The target is a two-component transcriptional regulator of the LytTR family from Bacteroidota, possibly a single domain of the full protein. The binder is a 94-residue minibinder with three helices. Every rise, fall or absence of change reported here is a computational estimate, as are the structures themselves; nothing was measured.

Target sequence: MRVVIIEDEKKTATELVGMLHQLDSEINVEAILPSVSSSIKWLNENLSPELIFSDIQLGDGLSFEIFKEITIEAPVIFCTAFNEYAIRAFESNGIDYLLKPLEEEMLHRSMEKYLRFKSHLLNHNQYTNNLRRVVAEMTTGYKQNILVNYREKIIPLRITDIQFVYAAFGSVYLHDLNANSYPVPYTIELLESMFNPRQFFRANRQFIINRDSIKNIEHYFNRKLYVIMHTETPEKIIISRIKAQLFFKWMEE

Starting design: GSDDDDDDDDDEDERELRAEIYDLIRVLLRQAVQEIIRLLRSGQINRIQAQFLLIAVQFAIVRRVVQRYGDEHEPMIARIFREVLREVLAEMSQ

The predicted pose of the binder on its target:
């Protein structure tokens, strides 16, 4: 579990890290952020943690200013010496409010509350189905067919029958096994997201190529690669030096 | 002028790689955020559940992009993800 601590006193932060590791040695404290300004910077430049522990009073202001300036996905457990902020904490992203000095039992109960809540969300059939729907579009459920217009017909084209995708001059084309070219109303990035990455590779900004349509590969200037397809292509398919190792790994999979 | 064309090509290749990663993250993240907002507006999830879904989406998108572009680029992918998320959330709040 990835955690961030927002606390301006080093001793207090070190004590909290120790308590968290006693509760669960797999907790990864990714950062200890001592100020409003450093917290805003870090949270804008890094992936969201799963949970934030935050003091309310920091040297350069109240931590509520962090949540005003940026959108935080992670729930917050506030740890503070002051009672009067409790209502504001729950109006923000807070899921719990702990008074200092922190005791192991209070922290344990707060962590159990978070873990039960997270477990309930992940195991509840309704919310699990919503999670699967949202995440499945990102990781699984690649399309098998795509509808294309050809003359006055709508043709269901099997994605595995596509040799390559070509993007040029604001238009995107699918080229099939029969050397037909079909304009489509999709961006190349959207098509990339629809296609199985085991079968298709994003060669460059203009091309996505099918593994089964590659004839051979030649070395090209500046350590780039020239991919030769079984059929003619509108332009040479060049893979940059930066992507060359990734491409060879992909070819060998 | 010098004969260090390799430096110019590397800078251009890096800009193109960043653009590819940016565009892919934007496509994936817009789809996911639009769905999360739909679930939130319909009452199927609450704000806290939406936050957990965004964290799950973050892992799913970053993993997928890292698998396509290599784990040596993960820090850059993370920075780009945060930039795109801010832009998408700002667009959806209009």
């Amino acid at each position: 579990m990835r955690v961030v601590i927002i606390e301006d006193e080093k001793k207090t932060a070190t004590e909290l890290v120790g308590m968290l590791h006693q509760l669960d040695s797999e907790i990864n404290v990714e950062a200890i952020l001592p100020s409003v300004s450093s917290s805003i910077k870090w949270l804008n430049e890094n992936l969201s943690p799963e949970l934030i522990f935050s003091d309310i009073q920091l040297g350069d202001g109240l931590s509520f200013e962090i949540f005003k300036e940026i959108t935080i996905e992670a729930p917050v457990i506030f740890c503070t010496a002051f009672n009067e902020y409790a209502i504001r904490a729950f109006e923000s992203n807070g899921i719990d409010y702990l008074l200092k000095p922190l005791e192991e039992e209070m922290l344990h109960r707060s962590m159990e509350k978070y873990l039960r809540f997270k477990s309930h969300l992940l195991n509840h059939n309704q919310y699990t189905n919503n999670l699967r729907r949202v995440v499945a579009e990102m990781t699984t459920g690649y399309k098998q067919n795509i509808l294309v217009n050809y003359r006055e017909k709508i043709i269901p084209l099997r994605i595995t029958d596509i040799q390559f995708v070509y993007a040029a001059f604001g238009s995107v084309y699918l080229h099939d096994l029969n050397a037909n070219s079909y304009p489509v109303p999709y961006t190349i990035e959207l098509l990339e997201s629809m296609f199985n990455p085991r079968q298709f590779f994003r060669a460059n900004r203009q091309f996505i190529i099918n593994r089964d349509s590659i004839k051979n590969i030649e070395h090209y200037f500046n350590r780039k690669l020239y991919v030769i397809m079984h059929t003619e292509t509108p332009e040479k398919i060049i893979i940059s030096r930066i992507k060359a190792q990734l491409f060879f790994k992909w070819m060998e999979e | 002028g010098s004969d260090d064309d390799d430096d110019d090509d590397d800078d251009e290749d890096e800009r193109e790689l960043r653009a590819e990663i940016y565009d892919l993250i934007r496509v994936l993240l817009r789809q996911a955020v639009q769905e999360i907002i739909r679930l939130l507006r319909s009452g199927q999830i609450n704000r806290i559940q939406a936050q957990f879904l965004l964290i799950a989406v973050q892992f799913a998108i970053v993993r997928r992009v890292v698998q396509r572009y290599g784990d040596e680029h993960e820090p850059m992918i993370a920075r780009i993800f945060r930039e795109v998320l801010r832009e998408v959330l700002a667009e959806m709040s209009q």

In the starting model, all three of the binder's helices touched the target. Helix 1 began with a run of acids: D9 hydrogen-bonded to the target's N222, while D10 and D13 formed salt bridges with its R241 and K224. Further along, E20 paired with the target's K243, and L24, V27 and L28 lay against its E192, E189, L190 and M138. Helix 2 was the greasy center, with I48 and F52 against the target's F117 and L53 against its L131. Helix 3 ran along the edge, where A78 and F81 met the target's L47, and R82 paired with its E73. One pairing looked awkward from the outset: the binder's D23 sat near the target's E189, acid beside acid, although it also had a salt bridge with R205. This was the first working design.

Trial 1 tested the mutation L89F, near the end of helix 3. Predicted binding by the L89F variant resembled that of the working design, which stayed as it was. L89 had rested on the target's T71, and F89 did the same. Neighboring L85 picked up contacts with T71 and I72, while L54 and I55 lost theirs with E73. The larger ring probably added little because it met the same single residue at the rim.

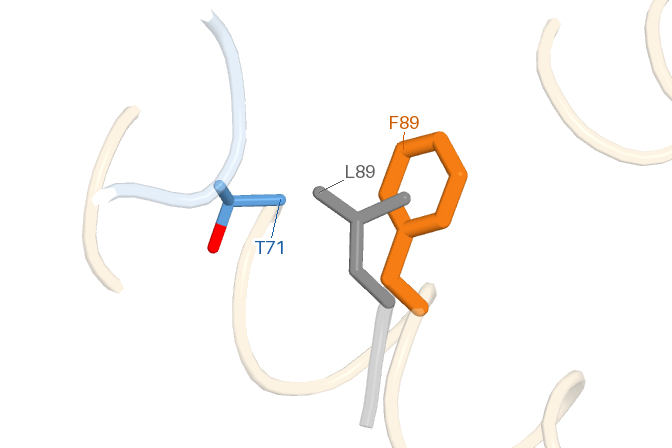
L89F in close-up, with the old side chain in gray, the new one in orange and the target's T71 in blue. Only one of the repeated predictions is pictured each time, with dashes for its possible hydrogen bonds; only those that persist from model to model count as bonds in the text.

Trial 2 tested E16P, in the first half of helix 1. Scoring of E16P against the target placed it below the working design, a predicted loss, and the mutation was dropped. E16 had lain against the target's R205; the model could not place P16 with confidence. Proline fits poorly inside a helix, so a disturbed helix 1 is a likely reason.

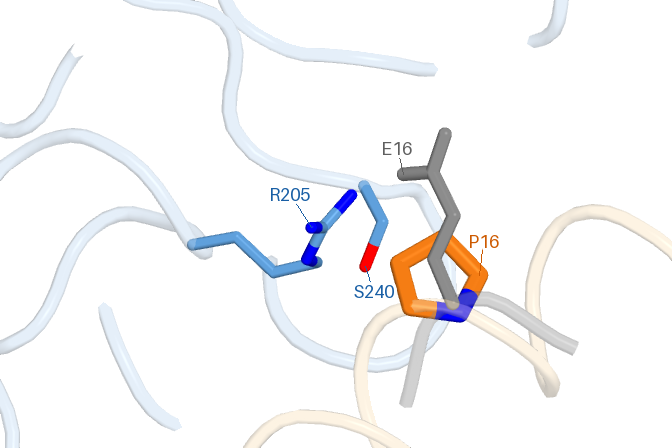
The E16P site, shown with the target's R205 and S240.

Trial 3 tested L24N, midway along helix 1. The predicted interaction between the target and the L24N variant suffered, and L24 was kept. The leucine had rested against the target's E192, whereas N24 had no reliable placement. Asparagine is shorter and polar, so it probably gave up greasy contact without securing a dependable polar one.

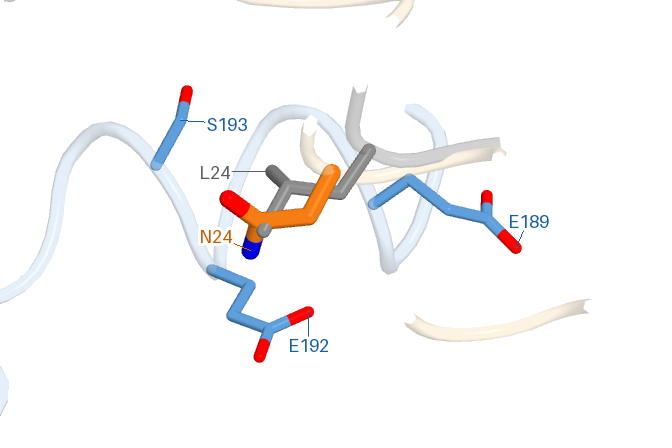
The L24N site, shown with the target's E189, E192 and S193.

Trial 4 combined three mutations, E35V+F52L+R64N. Predicted binding by the E35V+F52L+R64N variant surpassed that of the working design, and all three were carried forward. On helix 1, V35 lost E35's salt bridge with the target's R133 but still touched V134. On helix 2, L52 let go of Y114 and K118, kept F117 and L121, and gained P75. Also on helix 2, R64 had hydrogen-bonded to the backbone of E137, M138 and S193; N64 only grazed M138, T139 and Y142. The contact list, which shows several polar contacts lost, does not explain the gain, and the trial cannot say which mutation deserves credit.

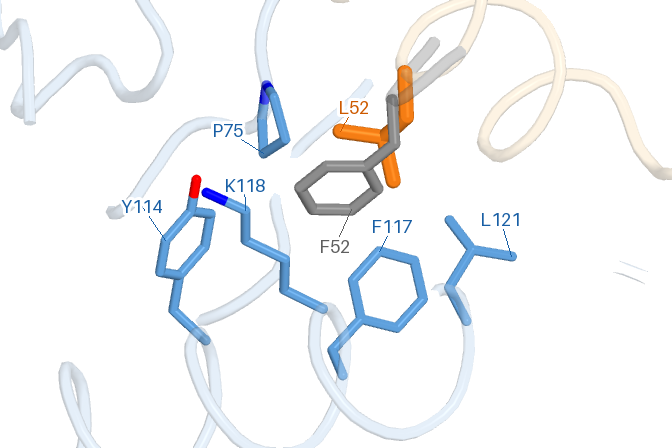
F52L in close-up, with the target's P75, Y114, F117, K118 and L121.

Trial 5 tested L28K, on helix 1. Scoring of L28K against the target placed it far below the working design, a large predicted drop, so L28 stayed. The leucine had rested on the target's M138. K28 instead hydrogen-bonded to the backbone of M138 and lay against S193. That new bond evidently did not compensate in the prediction, perhaps because a charged lysine is costly to bury where a greasy side chain had been.

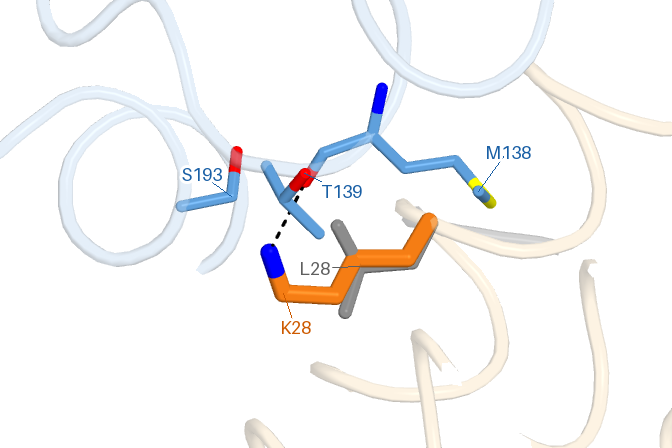
The L28K site, shown with the target's M138, T139 and S193.

Trial 6 tested Q67Y, in the second half of helix 2. The predicted interaction between the target and the Q67Y variant benefited, and Y67 joined the working design. Q67 had made no lasting contact with the target. Y67 lay against P197 and hydrogen-bonded to E253. Tyrosine suits such a spot because its ring can cover a proline while its hydroxyl serves a polar neighbor, which probably accounts for the gain.

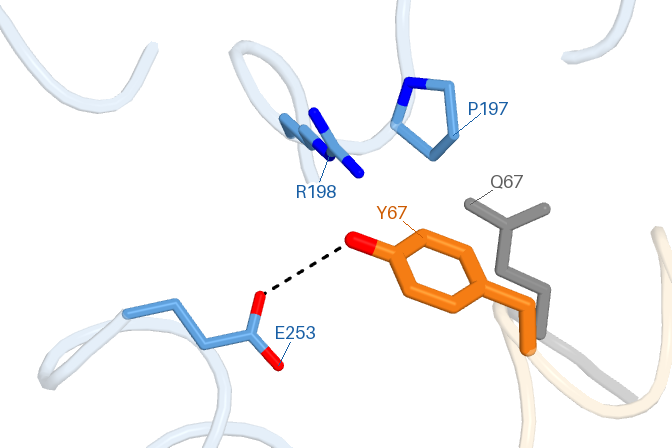
The Q67Y site, shown with the target's P197, R198 and E253.

Trial 7 tested V27M, on helix 1. Predicted binding by the V27M variant trailed that of the working design by a wide margin, and V27 was retained. Both side chains touched the target's E189 and L190, so the local contacts do not explain the fall. Elsewhere, L24 lost S193, Y67 lost its hydrogen bond to E253, and R68 lost one to the backbone of F195. The longer methionine may have fitted less well in a space that suited valine.

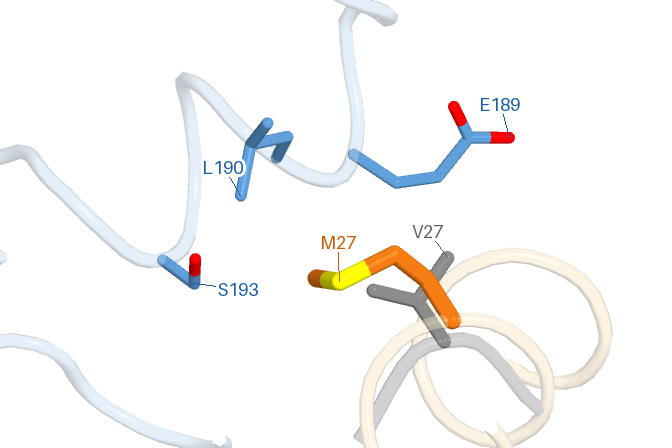
V27M in close-up, with the target's E189, L190 and S193.

Trial 8 tested E20M, on helix 1. Scoring of E20M against the target placed it above the working design, a predicted improvement, and M20 was carried forward. E20 had held a salt bridge with the target's K243 and a hydrogen bond to the backbone of R205. M20 gave up both and lay across R202, N204 and R205, while the binder's E16 took up a hydrogen bond to the backbone of R205. A plausible reason is that methionine can rest along the carbon chains of the arginines without burying a charge of its own.

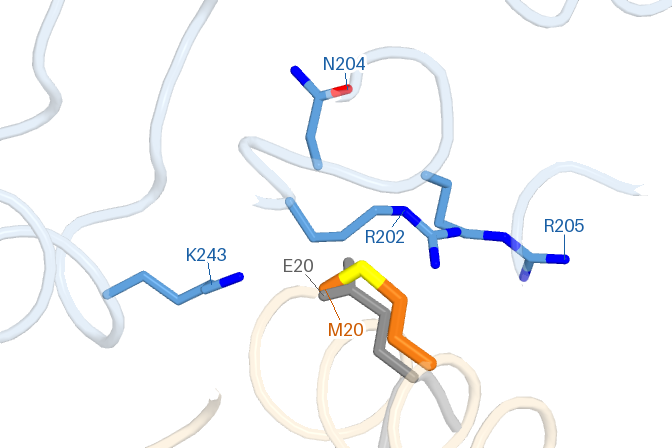
The E20M site, shown with the target's R202, N204, R205 and K243.

Trial 9 tested A78E, on helix 3. The predicted interaction between the target and the A78E variant was essentially unaffected, so the working design did not change. In the current model neither A78 nor E78 held a lasting contact with the target. A few contacts appeared elsewhere, including a hydrogen bond from Q44 to R133, with no predicted benefit. A side chain that points at little has little to change.

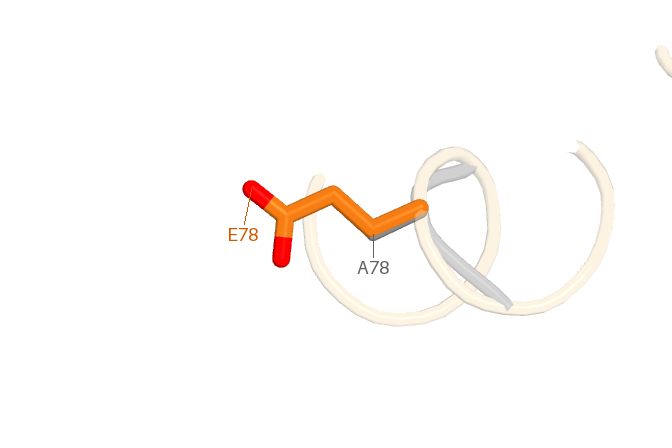
The A78E site, with the old binder laid onto the new pose and no target residue close enough to be drawn.

Trial 10 combined L24K+L53I+F59L. Predicted binding by the L24K+L53I+F59L variant fell far short of that of the working design, and all three mutations were dropped. L24 had touched the target's E192 and S193, and L53 its L131, while F59 had no lasting contact. None of the three replacements could be placed with confidence. Losing the leucine contacts at 24 and 53 may have contributed, but the trial does not separate the mutations.

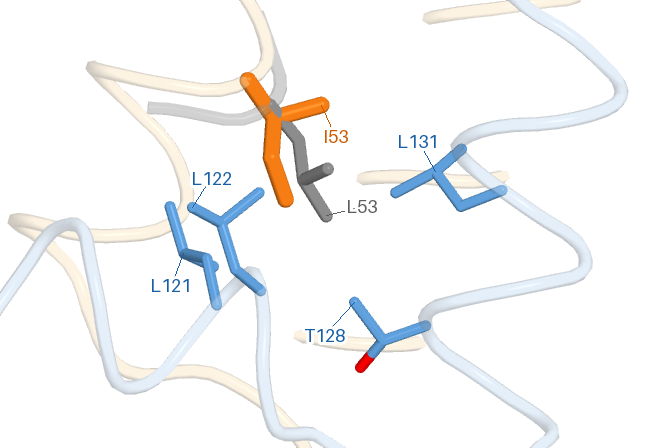
L53I in close-up, with the target's L121, L122, T128 and L131.

Trial 11 tested L39A, toward the end of helix 1. Scoring of L39A against the target placed it above the working design, again a predicted gain, and A39 was carried forward. L39 had no lasting contact in the current model, and A39 only brushed the target's V134. The binder's pose shifted as a whole, however. The smaller side chain may have let the helices settle differently, though the local contacts alone do not explain the improvement.

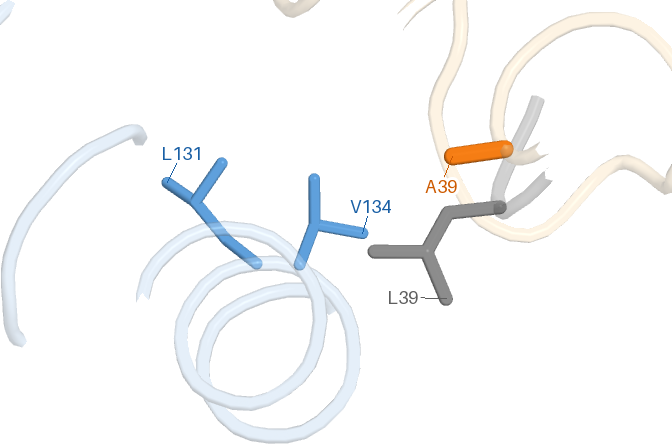
The L39A site, shown with the target's L131 and V134.

Trial 12 tested D7P, at the beginning of helix 1. The predicted interaction between the target and the D7P variant was about the same as before, and D7 stayed. Neither residue made lasting contact with the target. Proline is usually easier to accommodate in the first turn of a helix than in its middle, which may be why this change was tolerated.

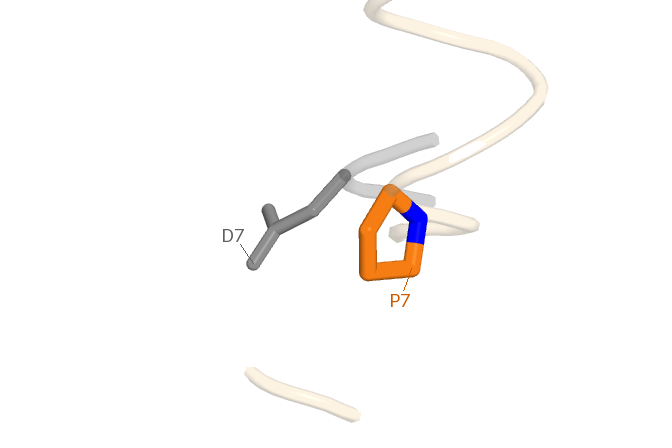
The D7P site, with no target residue close enough to be drawn.

Trial 13 tested L85F, on helix 3. Predicted binding by the L85F variant resembled that of the working design, which was left alone. L85 had rested on the target's I72; F85 lost that contact, and R68 lost its hydrogen bond to the backbone of F195. With no predicted penalty, the I72 contact was probably a minor one.

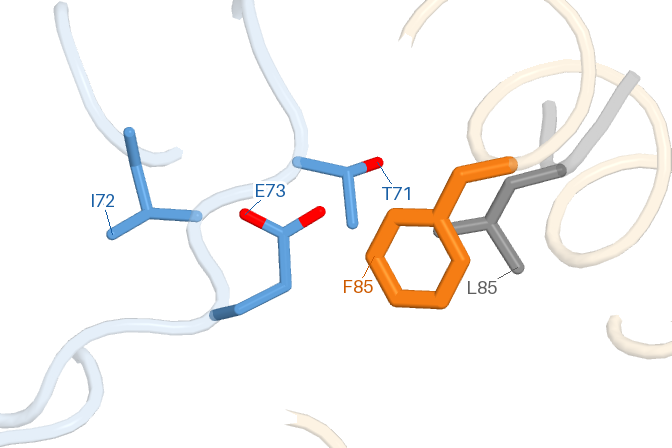
L85F in close-up, with the target's T71, I72 and E73.

Trial 14 combined Q34R+A78E+F81Y. Scoring of Q34R+A78E+F81Y against the target placed it level with the working design in the prediction, and none of the three was kept. Position 34 had no lasting contact before or after. Since the shift in pose at trial 11, A78 had rested on the target's L47 and F81 had lightly met I72; E78 and Y81 lost those contacts. The pose moved again, bringing L52 to F90 and A56 to A86 and I87, which may have offset the losses.

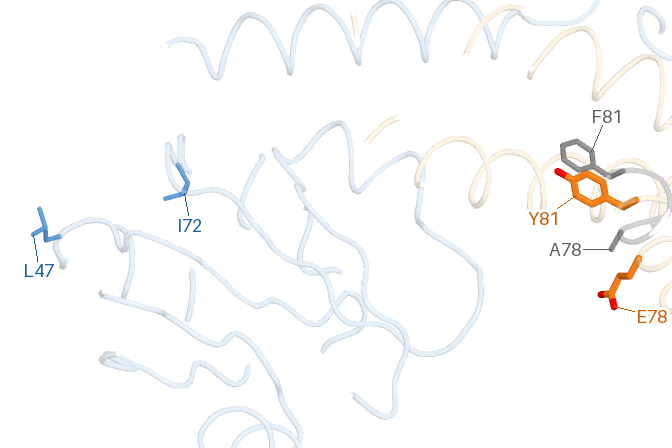
F81Y and A78E in close-up, with the target's L47 and I72.

Trial 15 tested A56E, on helix 2. The predicted interaction between the target and the A56E variant was roughly unchanged, and A56 remained. A56 had no lasting contact, whereas E56 formed a salt bridge with R132. At the same time Q49 lost Y127, V57 lost M138, and D9 exchanged its hydrogen bond to N222 for a salt bridge with K224. The new charge pair was probably offset by these small losses.

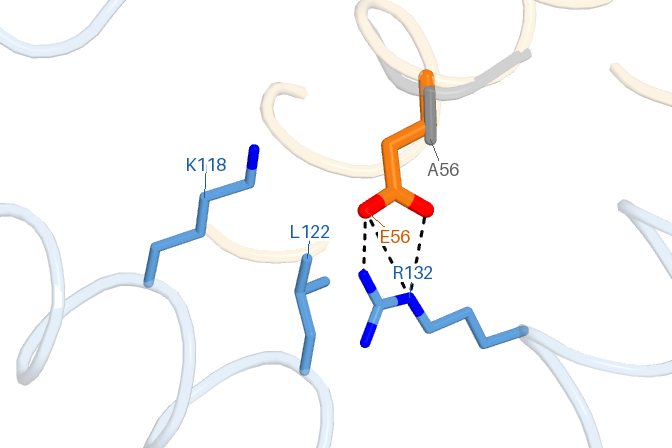
The A56E site, shown with the target's K118, L122 and R132.

Trial 16 combined D6Q+A32G+Y69W. Predicted binding by the D6Q+A32G+Y69W variant was far weaker than that of the working design, and all three were rejected. Y69, on helix 2, had hydrogen-bonded to the target's E192 and lain against E192 and K243; W69 met R202 and K243 instead. D6 and A32 lost only faint contacts. The pose shifted, and D9 and E16 lost their hydrogen bonds to N222 and to the backbone of R205. Losing tyrosine's hydroxyl may have hurt, but the three effects cannot be separated.

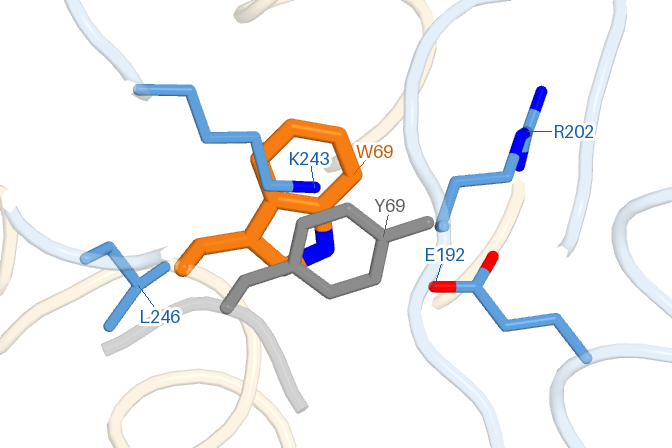
Y69W in close-up, with the target's E192, R202, K243 and L246.

Trial 17 tested D13E, on helix 1. Scoring of D13E against the target placed it level with the working design, with no predicted gain, and D13 stayed. D13 had touched the target's S240 and I242. E13 touched those and R241, and hydrogen-bonded to the backbone of R241 and I242. The charge was the same and the reach slightly longer, so the extra contacts were perhaps too exposed to count for much.

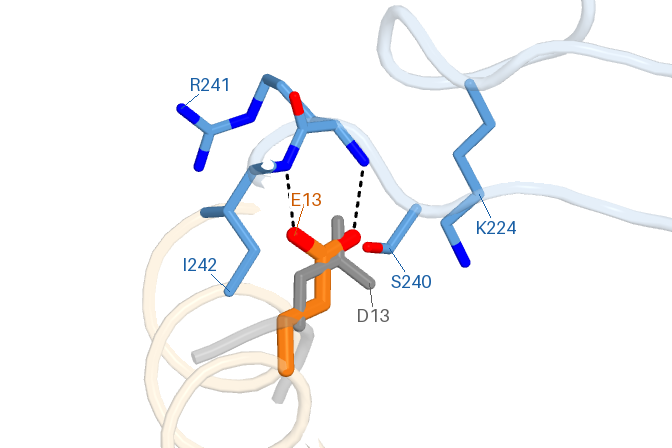
The D13E site, shown with the target's K224, S240, R241 and I242.

The best design overall was therefore the one reached at trial 11, carrying E35V+F52L+R64N+Q67Y+E20M+L39A. Its predicted binding was far better than that of the starting design.

Final design: GSDDDDDDDDDEDERELRAMIYDLIRVLLRQAVQVIIRALRSGQINRIQAQLLLIAVQFAIVRNVVYRYGDEHEPMIARIFREVLREVLAEMSQ

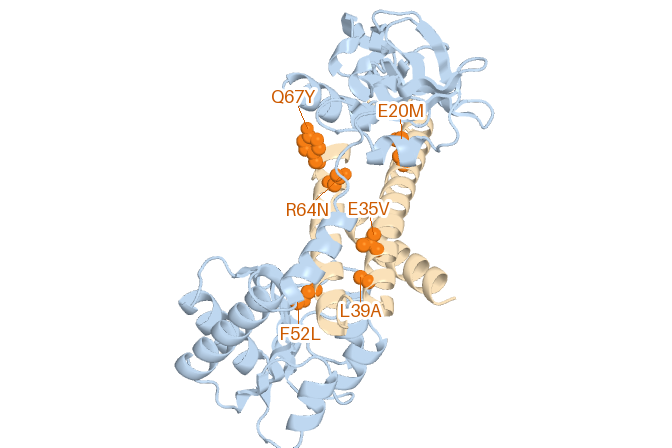
The whole final complex, with the target in pale blue, the binder in pale orange and the side chains that differ from the start as orange spheres.

What did the predictions favor against this target? Along helix 1, they favored greasy side chains of the right size: leucine at 28, where lysine cost a great deal; valine at 27, where methionine did; and leucine at 24, where asparagine was worse and lysine failed in company with other changes. Methionine was preferred to glutamate at 20, beside the target's R202 and R205, so a basic patch does not always call for an acid. The acids at 9, 10 and 13 still faced the target's N222, R241 and S240 to I242, and position 13 accepted either aspartate or glutamate.

On helix 2, tyrosine at 67 was favored beside the target's P197 and E253. Keeping tyrosine at 69 and leucine at 53 looks prudent, though both were changed only in combinations. Valine at 35, leucine at 52 and asparagine at 64 succeeded as a set, so their separate worth is unknown. A small alanine at 39 was favored over leucine.

The edge was more forgiving. Positions 85 and 89 accepted leucine or phenylalanine, and 56 and 78 accepted alanine or glutamate, without a predicted benefit. The things to avoid are proline within helix 1 at 16, a buried lysine at 28, and the assumption that more contacts must mean a better binder.